# Designing a minibinder against an Enterobacter DUF3828 protein

The starting design is a helical minibinder of 73 residues, set against a DUF3828 domain-containing protein from Enterobacter.

Target sequence: MKNILLLLFLFSSSTMAGYSDPIERAVAFNSWYVNQINKDAFPITDSNEIDKYVTASTMKKLRHAQDPRYAEEEFYDADMFLKAQYVGDDWAQNITAVAGDTDPVCVNVYIAFGKKQDHVVIDCMVKENNLWKVQSVSNAEFTRNLAVAN

Starting design: ETPEERYRKSFKKLLKKLKEAIDDPELKKHKGFIKLLIKRLEKLAEIIKKDGIKQDWVDEYIKNLEKLIEQYQ

This is the structural model for those sequences.
Amino acid sequence: MKNILLLLFLFSSSTMAGYSDPIERAVAFNSWYVNQINKDAFPITDSNEIDKYVTASTMKKLRHAQDPRYAEEEFYDADMFLKAQYVGDDWAQNITAVAGDTDPVCVNVYIAFGKKQDHVVIDCMVKENNLWKVQSVSNAEFTRNLAVAN
Amino acid sequence: ETPEERYRKSFKKLLKKLKEAIDDPELKKHKGFIKLLIKRLEKLAEIIKKDGIKQDWVDEYIKNLEKLIEQYQ
């Protein structure tokens, strides 16, 4: 009879897993990032808090690219994580993982913004020091159509 | 016109457009990106003040910024 109490104690201690899955991490990053932009912050340059969410190699590249002397490497015509020149009014409250796939490099998480889910990015998630982080972001197209004129 | 004169003219024009755009209620959703473009111009000015205008990339960078900023009225 007393041995049952010991089993319950062991179960409670064994459930403290230290890692979130890549989907939760991608949603958490995009939620944090949109809220930073809405507060008029510049997360790439203003602090190291973004390093919790984005890989070190990517942050080094992005911080380096803020210097116009390296414009030949990449010129940003949109926000690098949102892939837009704007933030929708309802985006902060409506960030959803809507799909996912894997390749040899990434767990790809498809993040939709807004209630209409009409703006979607793909977060390439990789593991860095046992923590899922964003390696890169690309635009998503939900259709297989490769039409040039659409 | 000298490279310095061309730079100063373009910089003043772009900065004026961006400052007008940041307070435009029709561009409320773009405020964060417009502020980023202002930071890019300020960084460019900082580098040119330190290193001079004899940088081959400056004209191309300004041209790329002009293309982006033309979409803001």
């Amino acid at each position: 009879m007393k041995n049952i109490l010991l089993l319950l104690f062991l179960f409670s201690s064994s459930t403290m897993a230290g890692y979130s899955d890549p989907i939760e991490r991608a949603v958490a990053f995009n939620s944090w990032y949109v809220n930073q932009i809405n507060k008029d912050a510049f997360p790439i340059t203003d602090s190291n808090e973004i390093d919790k969410y984005v890989t070190a190699s990517t942050m080094k590249k992005l911080r380096h690219a803020q210097d116009p002397r390296y414009a030949e490497e990449e010129f940003y015509d949109a926000d690098m994580f949102l892939k837009a020149q704007y933030v929708g009014d309802d985006w902060a409250q409506n960030i959803t993982a809507v799909a996912g796939d894997t390749d040899p490099v990434c767990v790809n998480v498809y993040i939709a913004f807004g209630k209409k889910q009409d703006h979607v990015v793909i977060d390439c998630m990789v593991k860095e020091n046992n923590l899922w982080k964003v390696q890169s972001v690309s635009n998503a197209e939900f259709t297989r159509n490769l039409a040039v004129a659409n | 016109e000298t490279p310095e004169e061309r730079y100063r003219k373009s910089f003043k024009k772009l900065l004026k457009k961006l400052k007008e755009a940041i307070d435009d209620p029709e561009l409320k959703k773009h405020k964060g990106f417009i502020k980023l473009l202002i930071k890019r111009l300020e960084k460019l000015a900082e580098i040119i003040k330190k290193d001079g205008i004899k940088q081959d990339w400056v004209d191309e960078y300004i041209k790329n910024l002009e293309k982006l900023i033309e979409q803001y009225q």

Every structure and binding outcome here comes from computation, not experiment. Residues are the binder's unless marked as the target's.

Helices 2 and 3 lie across a site made mostly of loops. Helix 2 reaches from target Q85–V87, past target D40 and F42, to target P68 and R69. Helix 3 gathers Y61, N64, L65 and L68 around target F75. Each variant is made from, and compared with, the best design so far, called the incumbent.

## 1. L44→P, L65→M, Q71→M

With these edits in the sequence, predicted affinity is far lower. L44 lay against target P68, L65 met target F75, and Q71 hydrogen-bonded to target Q85; the variant cannot be placed reliably. Proline may disrupt helix 2, though its effect is not isolated.

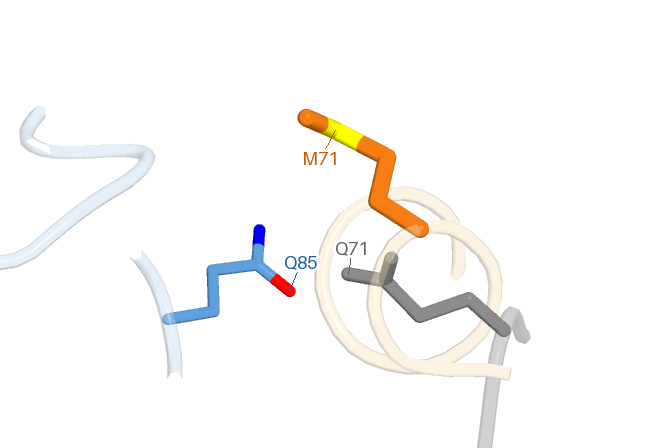
Q71→M near target Q85, overlaid on the earlier pose, with the old side chain gray, the new orange and the target blue. Only one of the repeated predictions is pictured each time, with dashes for its possible hydrogen bonds; a bond that most other predictions lack is treated as absent in the text.

## 2. L36→H, Q71→L

Modelled binding deteriorates after these edits. L36 only grazed target F42 and Q66, and the new arrangement is uncertain. Leucine cannot reproduce Q71's side-chain hydrogen bond to target Q85, which may contribute.

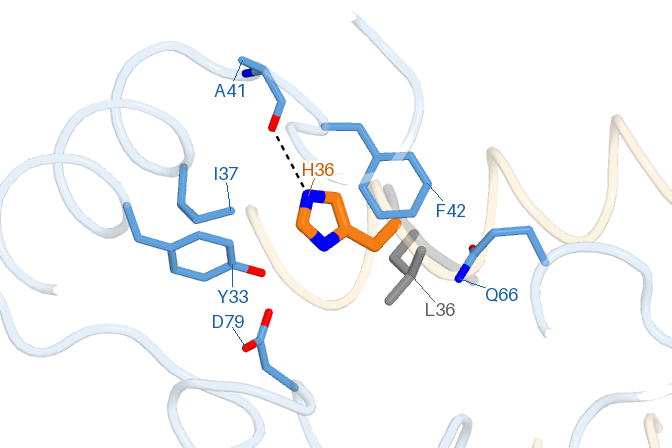
L36→H among target I37, F42, Q66 and D79.

## 3. K39→M, Y72→S

The affinity prediction for this pair goes down. K39 rested on target F42 and Y72 hydrogen-bonded to target Q85. Serine may be too short to reach, but no dependable pose shows this.

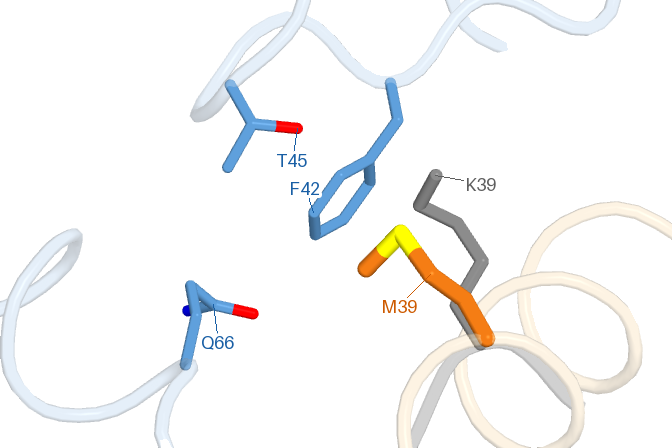
K39→M beside target F42, T45 and Q66.

## 4. K31→R, K39→R, D51→E

These edits bring a predicted enhancement of binding, and all are carried forward. R31 forms a salt bridge with target D40, which lysine scarcely reached. R39 stays on target F42 and adds a bridge to target D46. E51 keeps the bridge to target R69 and now also packs against it. Every charge is conserved, so greater reach plausibly helps, though no edit can be credited alone.

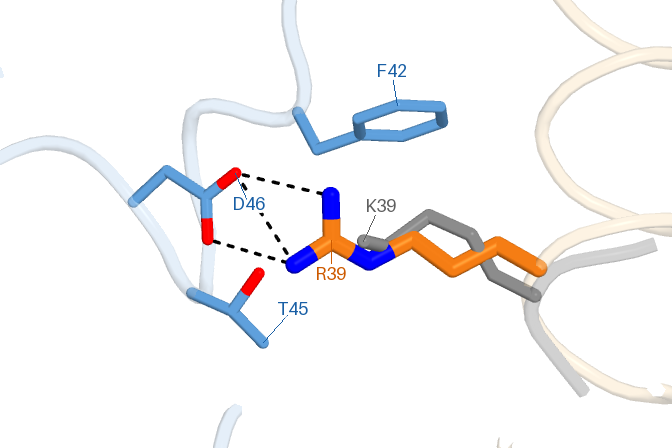
K39→R with target F42, T45 and D46.

## 5. K29→E

Computed binding with K29→E resembles that of the incumbent, which stays. The backbone hydrogen bond to target V87 survives. E29 adds packing along target V87–D89 and a hydrogen bond to the backbone of target D89, but repulsion from that aspartate may cancel the gain.

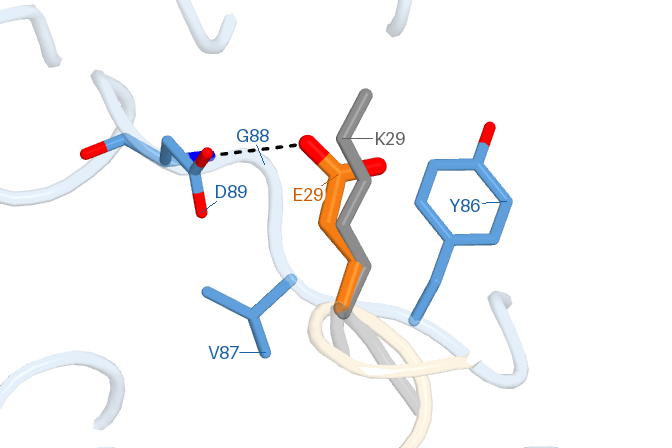
K29→E alongside target Y86, V87, G88 and D89.

## 6. K29→L

Relative to the incumbent, K29→L is predicted to bind far worse. No trustworthy pose emerges. K29 held target V87 through its backbone, which leucine could also do, so the contacts do not explain the drop.

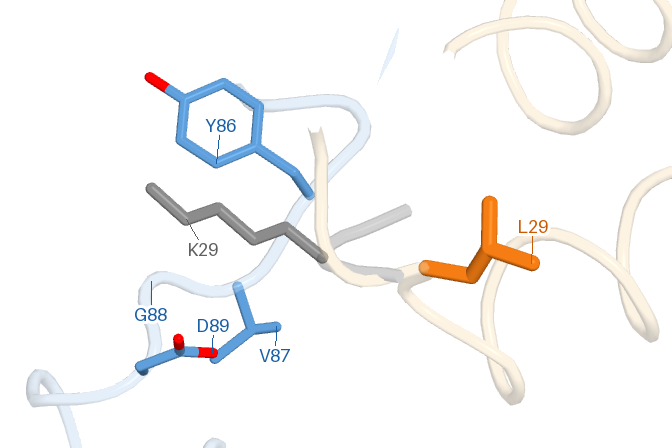
K29→L near target Y86, V87, G88 and D89.

## 7. R40→M, E60→I

Once these edits are in, expected affinity is higher, and both are kept. Position 40 trades a hydrogen bond to the backbone of target Y76 for packing on target F75. I60 meets target A71 and E72, where glutamate made no lasting contact. Nonpolar packing and less negative charge near target E72 may outweigh contacts lost elsewhere, such as K43 with target P68.

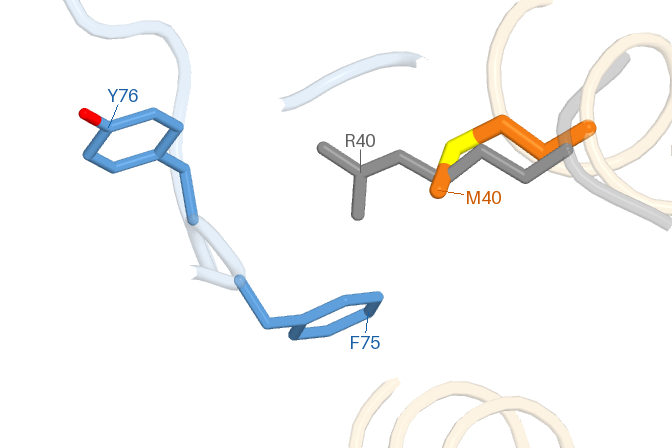
R40→M beside target F75 and Y76.

## 8. Y61→I, N64→E, Q71→N

Modelled binding deteriorates sharply after these edits. The pose shifts, and where Y61 spanned target P68, A71 and F75, isoleucine retains only the proline. Position 64 also leaves target F75, and its new negative charge sits near target E73 and D77. N71 still bonds to target Q85, so lost packing and repulsion seem likelier causes.

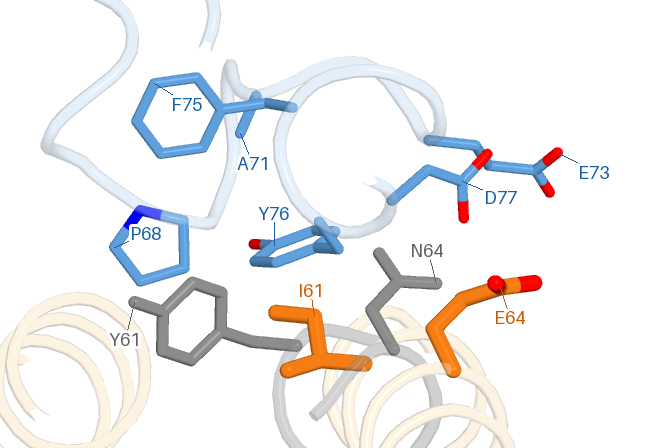
Y61→I and N64→E with target P68, A71, E73, F75 and D77.

## 9. H30→Q, W57→Q

The affinity prediction falls steeply for this pair. H30 lay against target Q85 and Y86, and W57 against target P68 and R69. The variant's placement is unresolved, but losing either ring could remove useful packing surface.

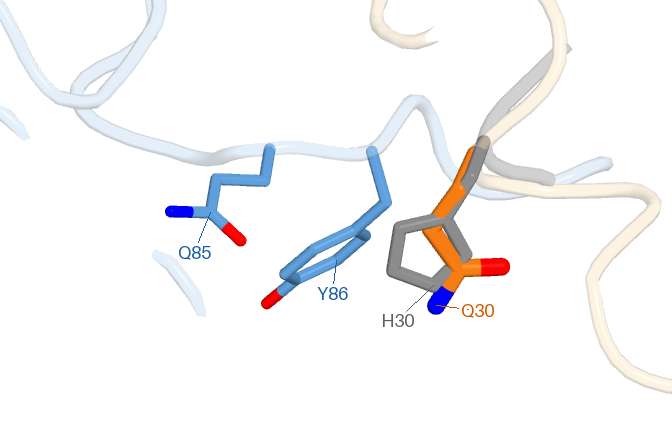
H30→Q next to target Q85 and Y86.

## 10. L44→F

What follows from L44→F is a large predicted impairment. Phenylalanine presses on target P68, which leucine only brushed, while R31 loses its salt bridge to target D40. The bulkier ring may disturb the wider fit: added contact need not help.

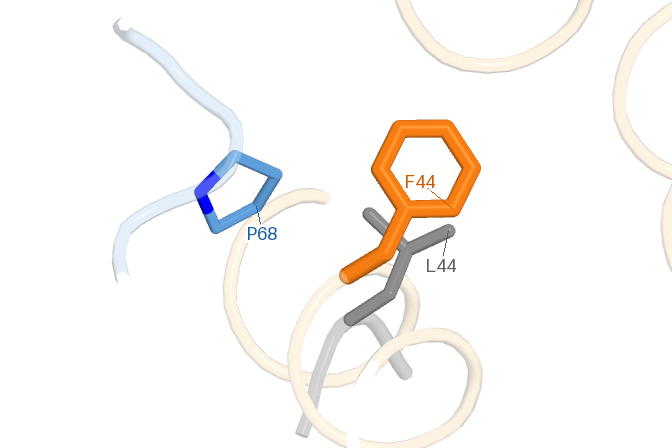
L44→F against target P68.

## 11. E51→R, L68→F, Q71→D

This variant trails the incumbent badly in computed binding, and its pose is unreliable. E51 paired with target R69, which arginine would tend to repel. Phenylalanine may crowd L68's place on target F75 and D77, and aspartate may miss Q71's partner, target Q85.

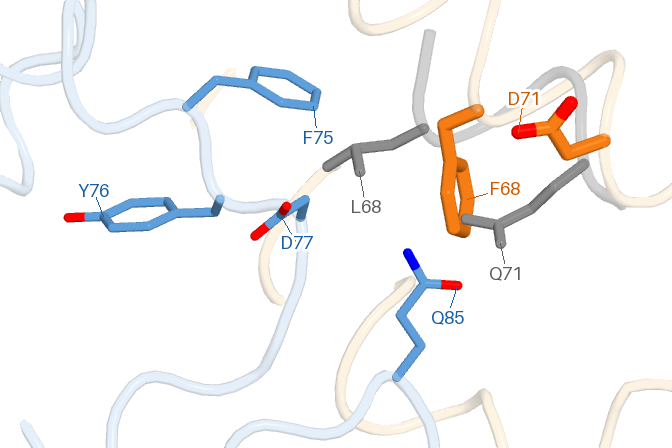
L68→F and Q71→D with target F75, Y76, D77 and Q85.

## 12. Y61→R, L65→I

This pair is expected to bind worse than the incumbent. Both positions leave target F75 for target Y76, and M40 loses target F75 too. R61 hydrogen-bonds to the backbone of target P68 and A71, apparently too little to replace that packing.

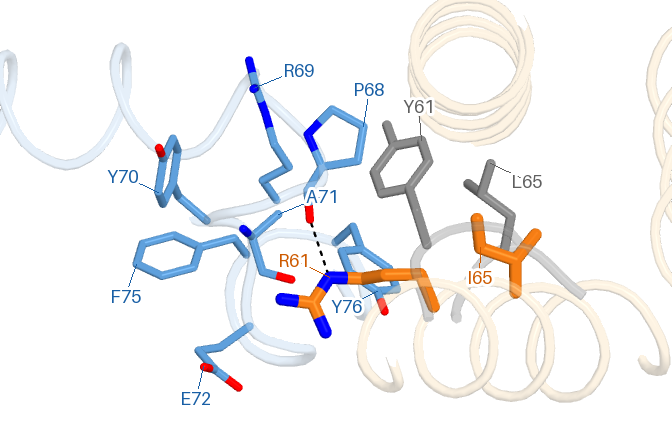
Y61→R and L65→I around target P68, A71, F75 and Y76.

## 13. K29→M, Y61→L

With these edits, predicted affinity is lower. M29 keeps the backbone bond and adds packing along target V87–D89. L61 exchanges target P68, A71 and F75 for target Y76. The missing tyrosine ring is again a suspect, though either edit could contribute.

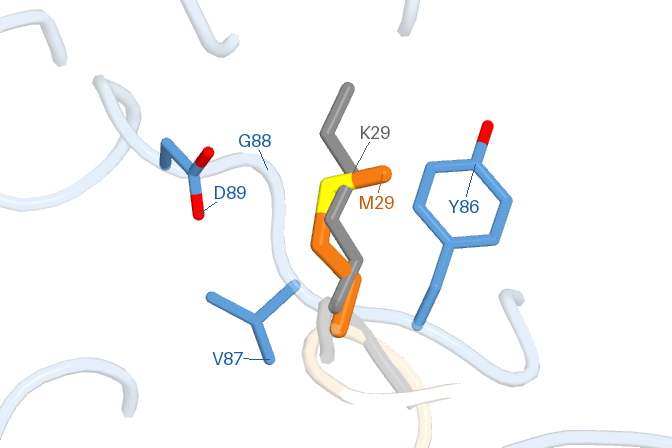
K29→M alongside target Y86, V87, G88 and D89.

## 14. I47→R

Modelled binding improves after I47→R, making this the incumbent. Isoleucine touched only target P68. Arginine also packs along target R69, hydrogen-bonds to its backbone and forms a salt bridge with target E72. A long stem with a positive tip seems to suit this acidic stretch. The pose shifts, bringing L36 onto target Y76 but breaking the bridges from R39 to target D46 and E51 to target R69.

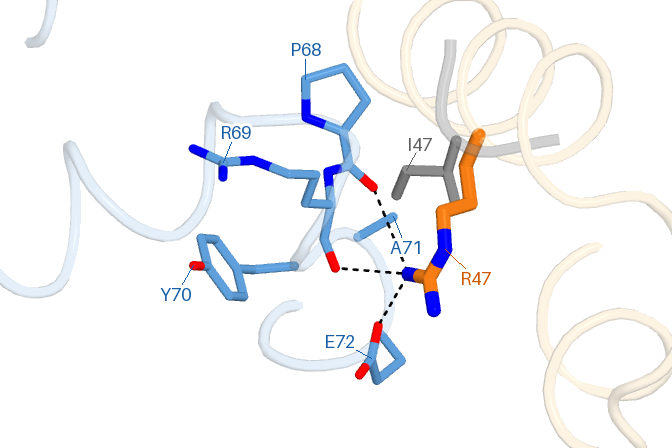
I47→R with target P68, R69 and E72, the old binder overlaid on the new pose.

## 15. W57→V

W57→V sends the affinity prediction down. Tryptophan covers target A71 and E72 in the incumbent, whereas valine reaches only the glutamate, suggesting that side-chain size matters here.

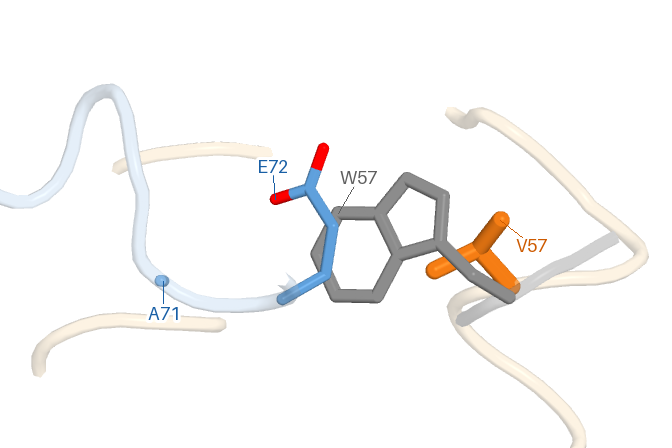
W57→V beside target A71 and E72.

## 16. W57→V, N64→K

Together these edits bring a severe predicted impairment. W57 met target A71 and E72, and N64 met target F75; their replacements cannot be located with confidence. The drop exceeds that for W57→V alone, implying that lysine adds a cost.

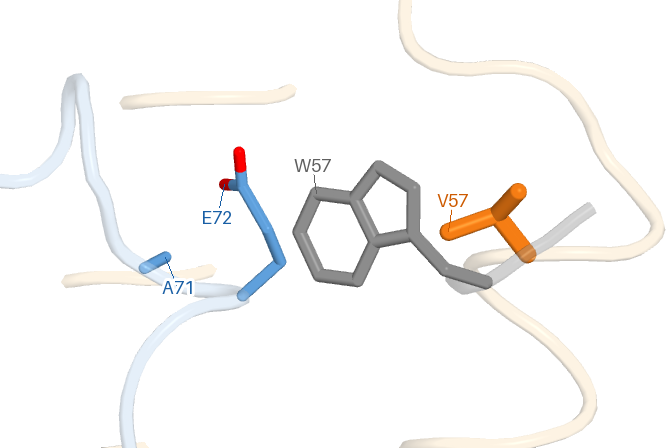
W57→V near target A71 and E72, overlaid on the earlier pose.

## 17. K54→D, N64→K

Computed binding for this pair trails the incumbent's. Loop position 54 has no stable target contact either way. K64 stays on target F75 and bonds to the backbone of target A71 and E72, but L36 loses target Y76 and M80. That lost packing may outweigh the gains.

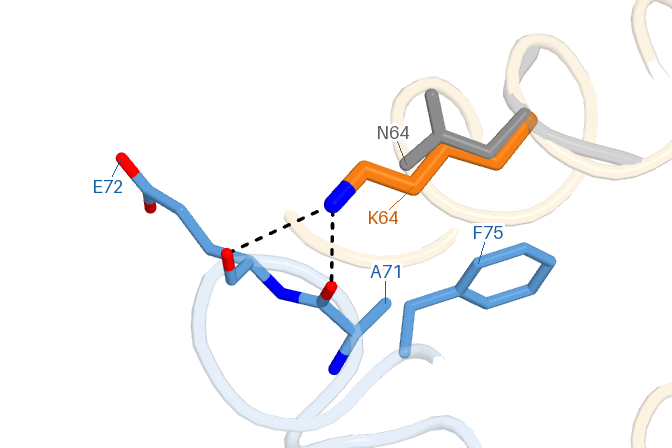
N64→K with target A71, E72 and F75, the old binder overlaid on the new pose.

## 18. L36→Y

Relative to the incumbent, L36→Y is predicted to bind worse. Leucine nestled among target F42, Y76 and M80. Tyrosine keeps only target F42 and adds a hydrogen bond to target Q66. This largely nonpolar patch appears to suit leucine better than a polar ring.

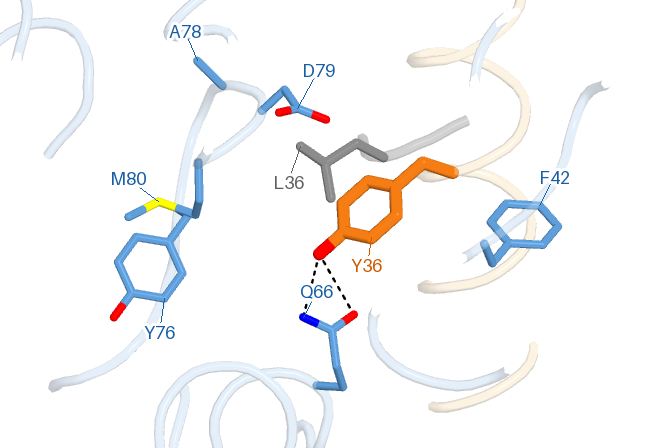
L36→Y among target F42, Q66, Y76 and M80.

## 19. I53→V, L65→A, Y72→F

Once these edits are made, expected affinity is far lower. A65 hardly reaches target F75, which leucine packed against. Loop position 53 remains without a steady partner, and position 72 loses its faint contact with target Q85. Shortening L65 is a plausible cause, but is not tested alone.

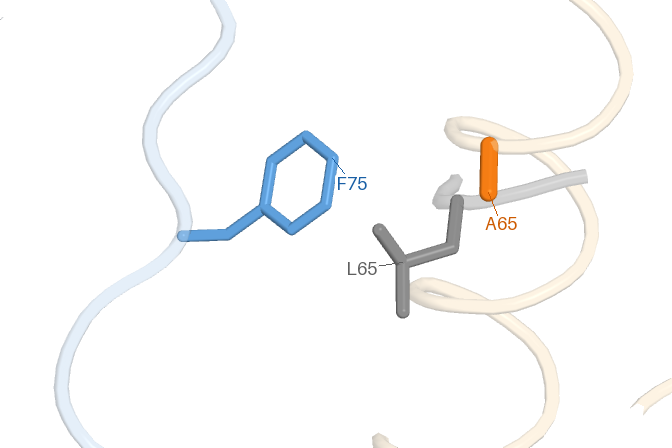
L65→A facing target F75.

## The final design

Variant 14 is the best overall and is predicted to bind far better than the start, with a confidently modelled interface. It carries K31→R, K39→R, R40→M, I47→R, D51→E and E60→I.

Final sequence: ETPEERYRKSFKKLLKKLKEAIDDPELKKHRGFIKLLIRMLEKLAERIKKEGIKQDWVDIYIKNLEKLIEQYQ

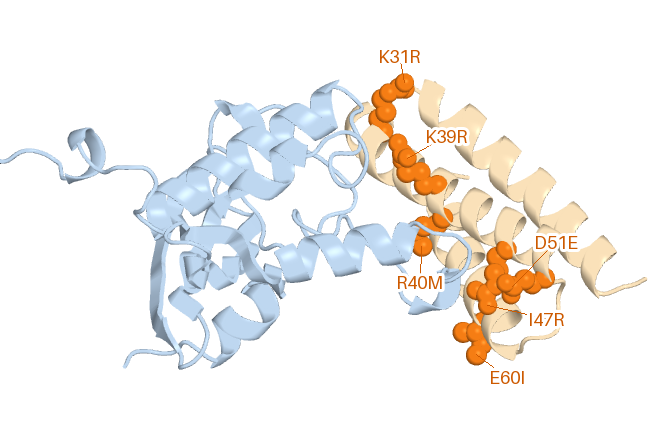
The final complex, with the target pale blue, the binder pale orange and side chains that differ from the start as orange spheres.

## What this target wants

The predictions favor a largely nonpolar centre: M40, Y61, L65 and L68 around target F75, with neutral N64 alongside, and leucine at 36 against target F42, Y76 and M80. They also favor a broad ring at 57, over target A71 and E72. Single edits support L36 and W57, while the evidence for the rest comes from combined edits.

Around that centre, they favor long positive side chains facing acidic residues, most clearly R47 at target E72, with R31 and K35 at target D40. The K29 backbone, the H30 ring and the Q71 amide hold target Q85–V87.

The predictions argue against proline or phenylalanine at 44, leucine at 29, polar rings at 36, charge at 64, and giving up the rings at 57 and 61 or the leucine at 65. Variants that gain hydrogen bonds while shedding central packing tend to fare worse.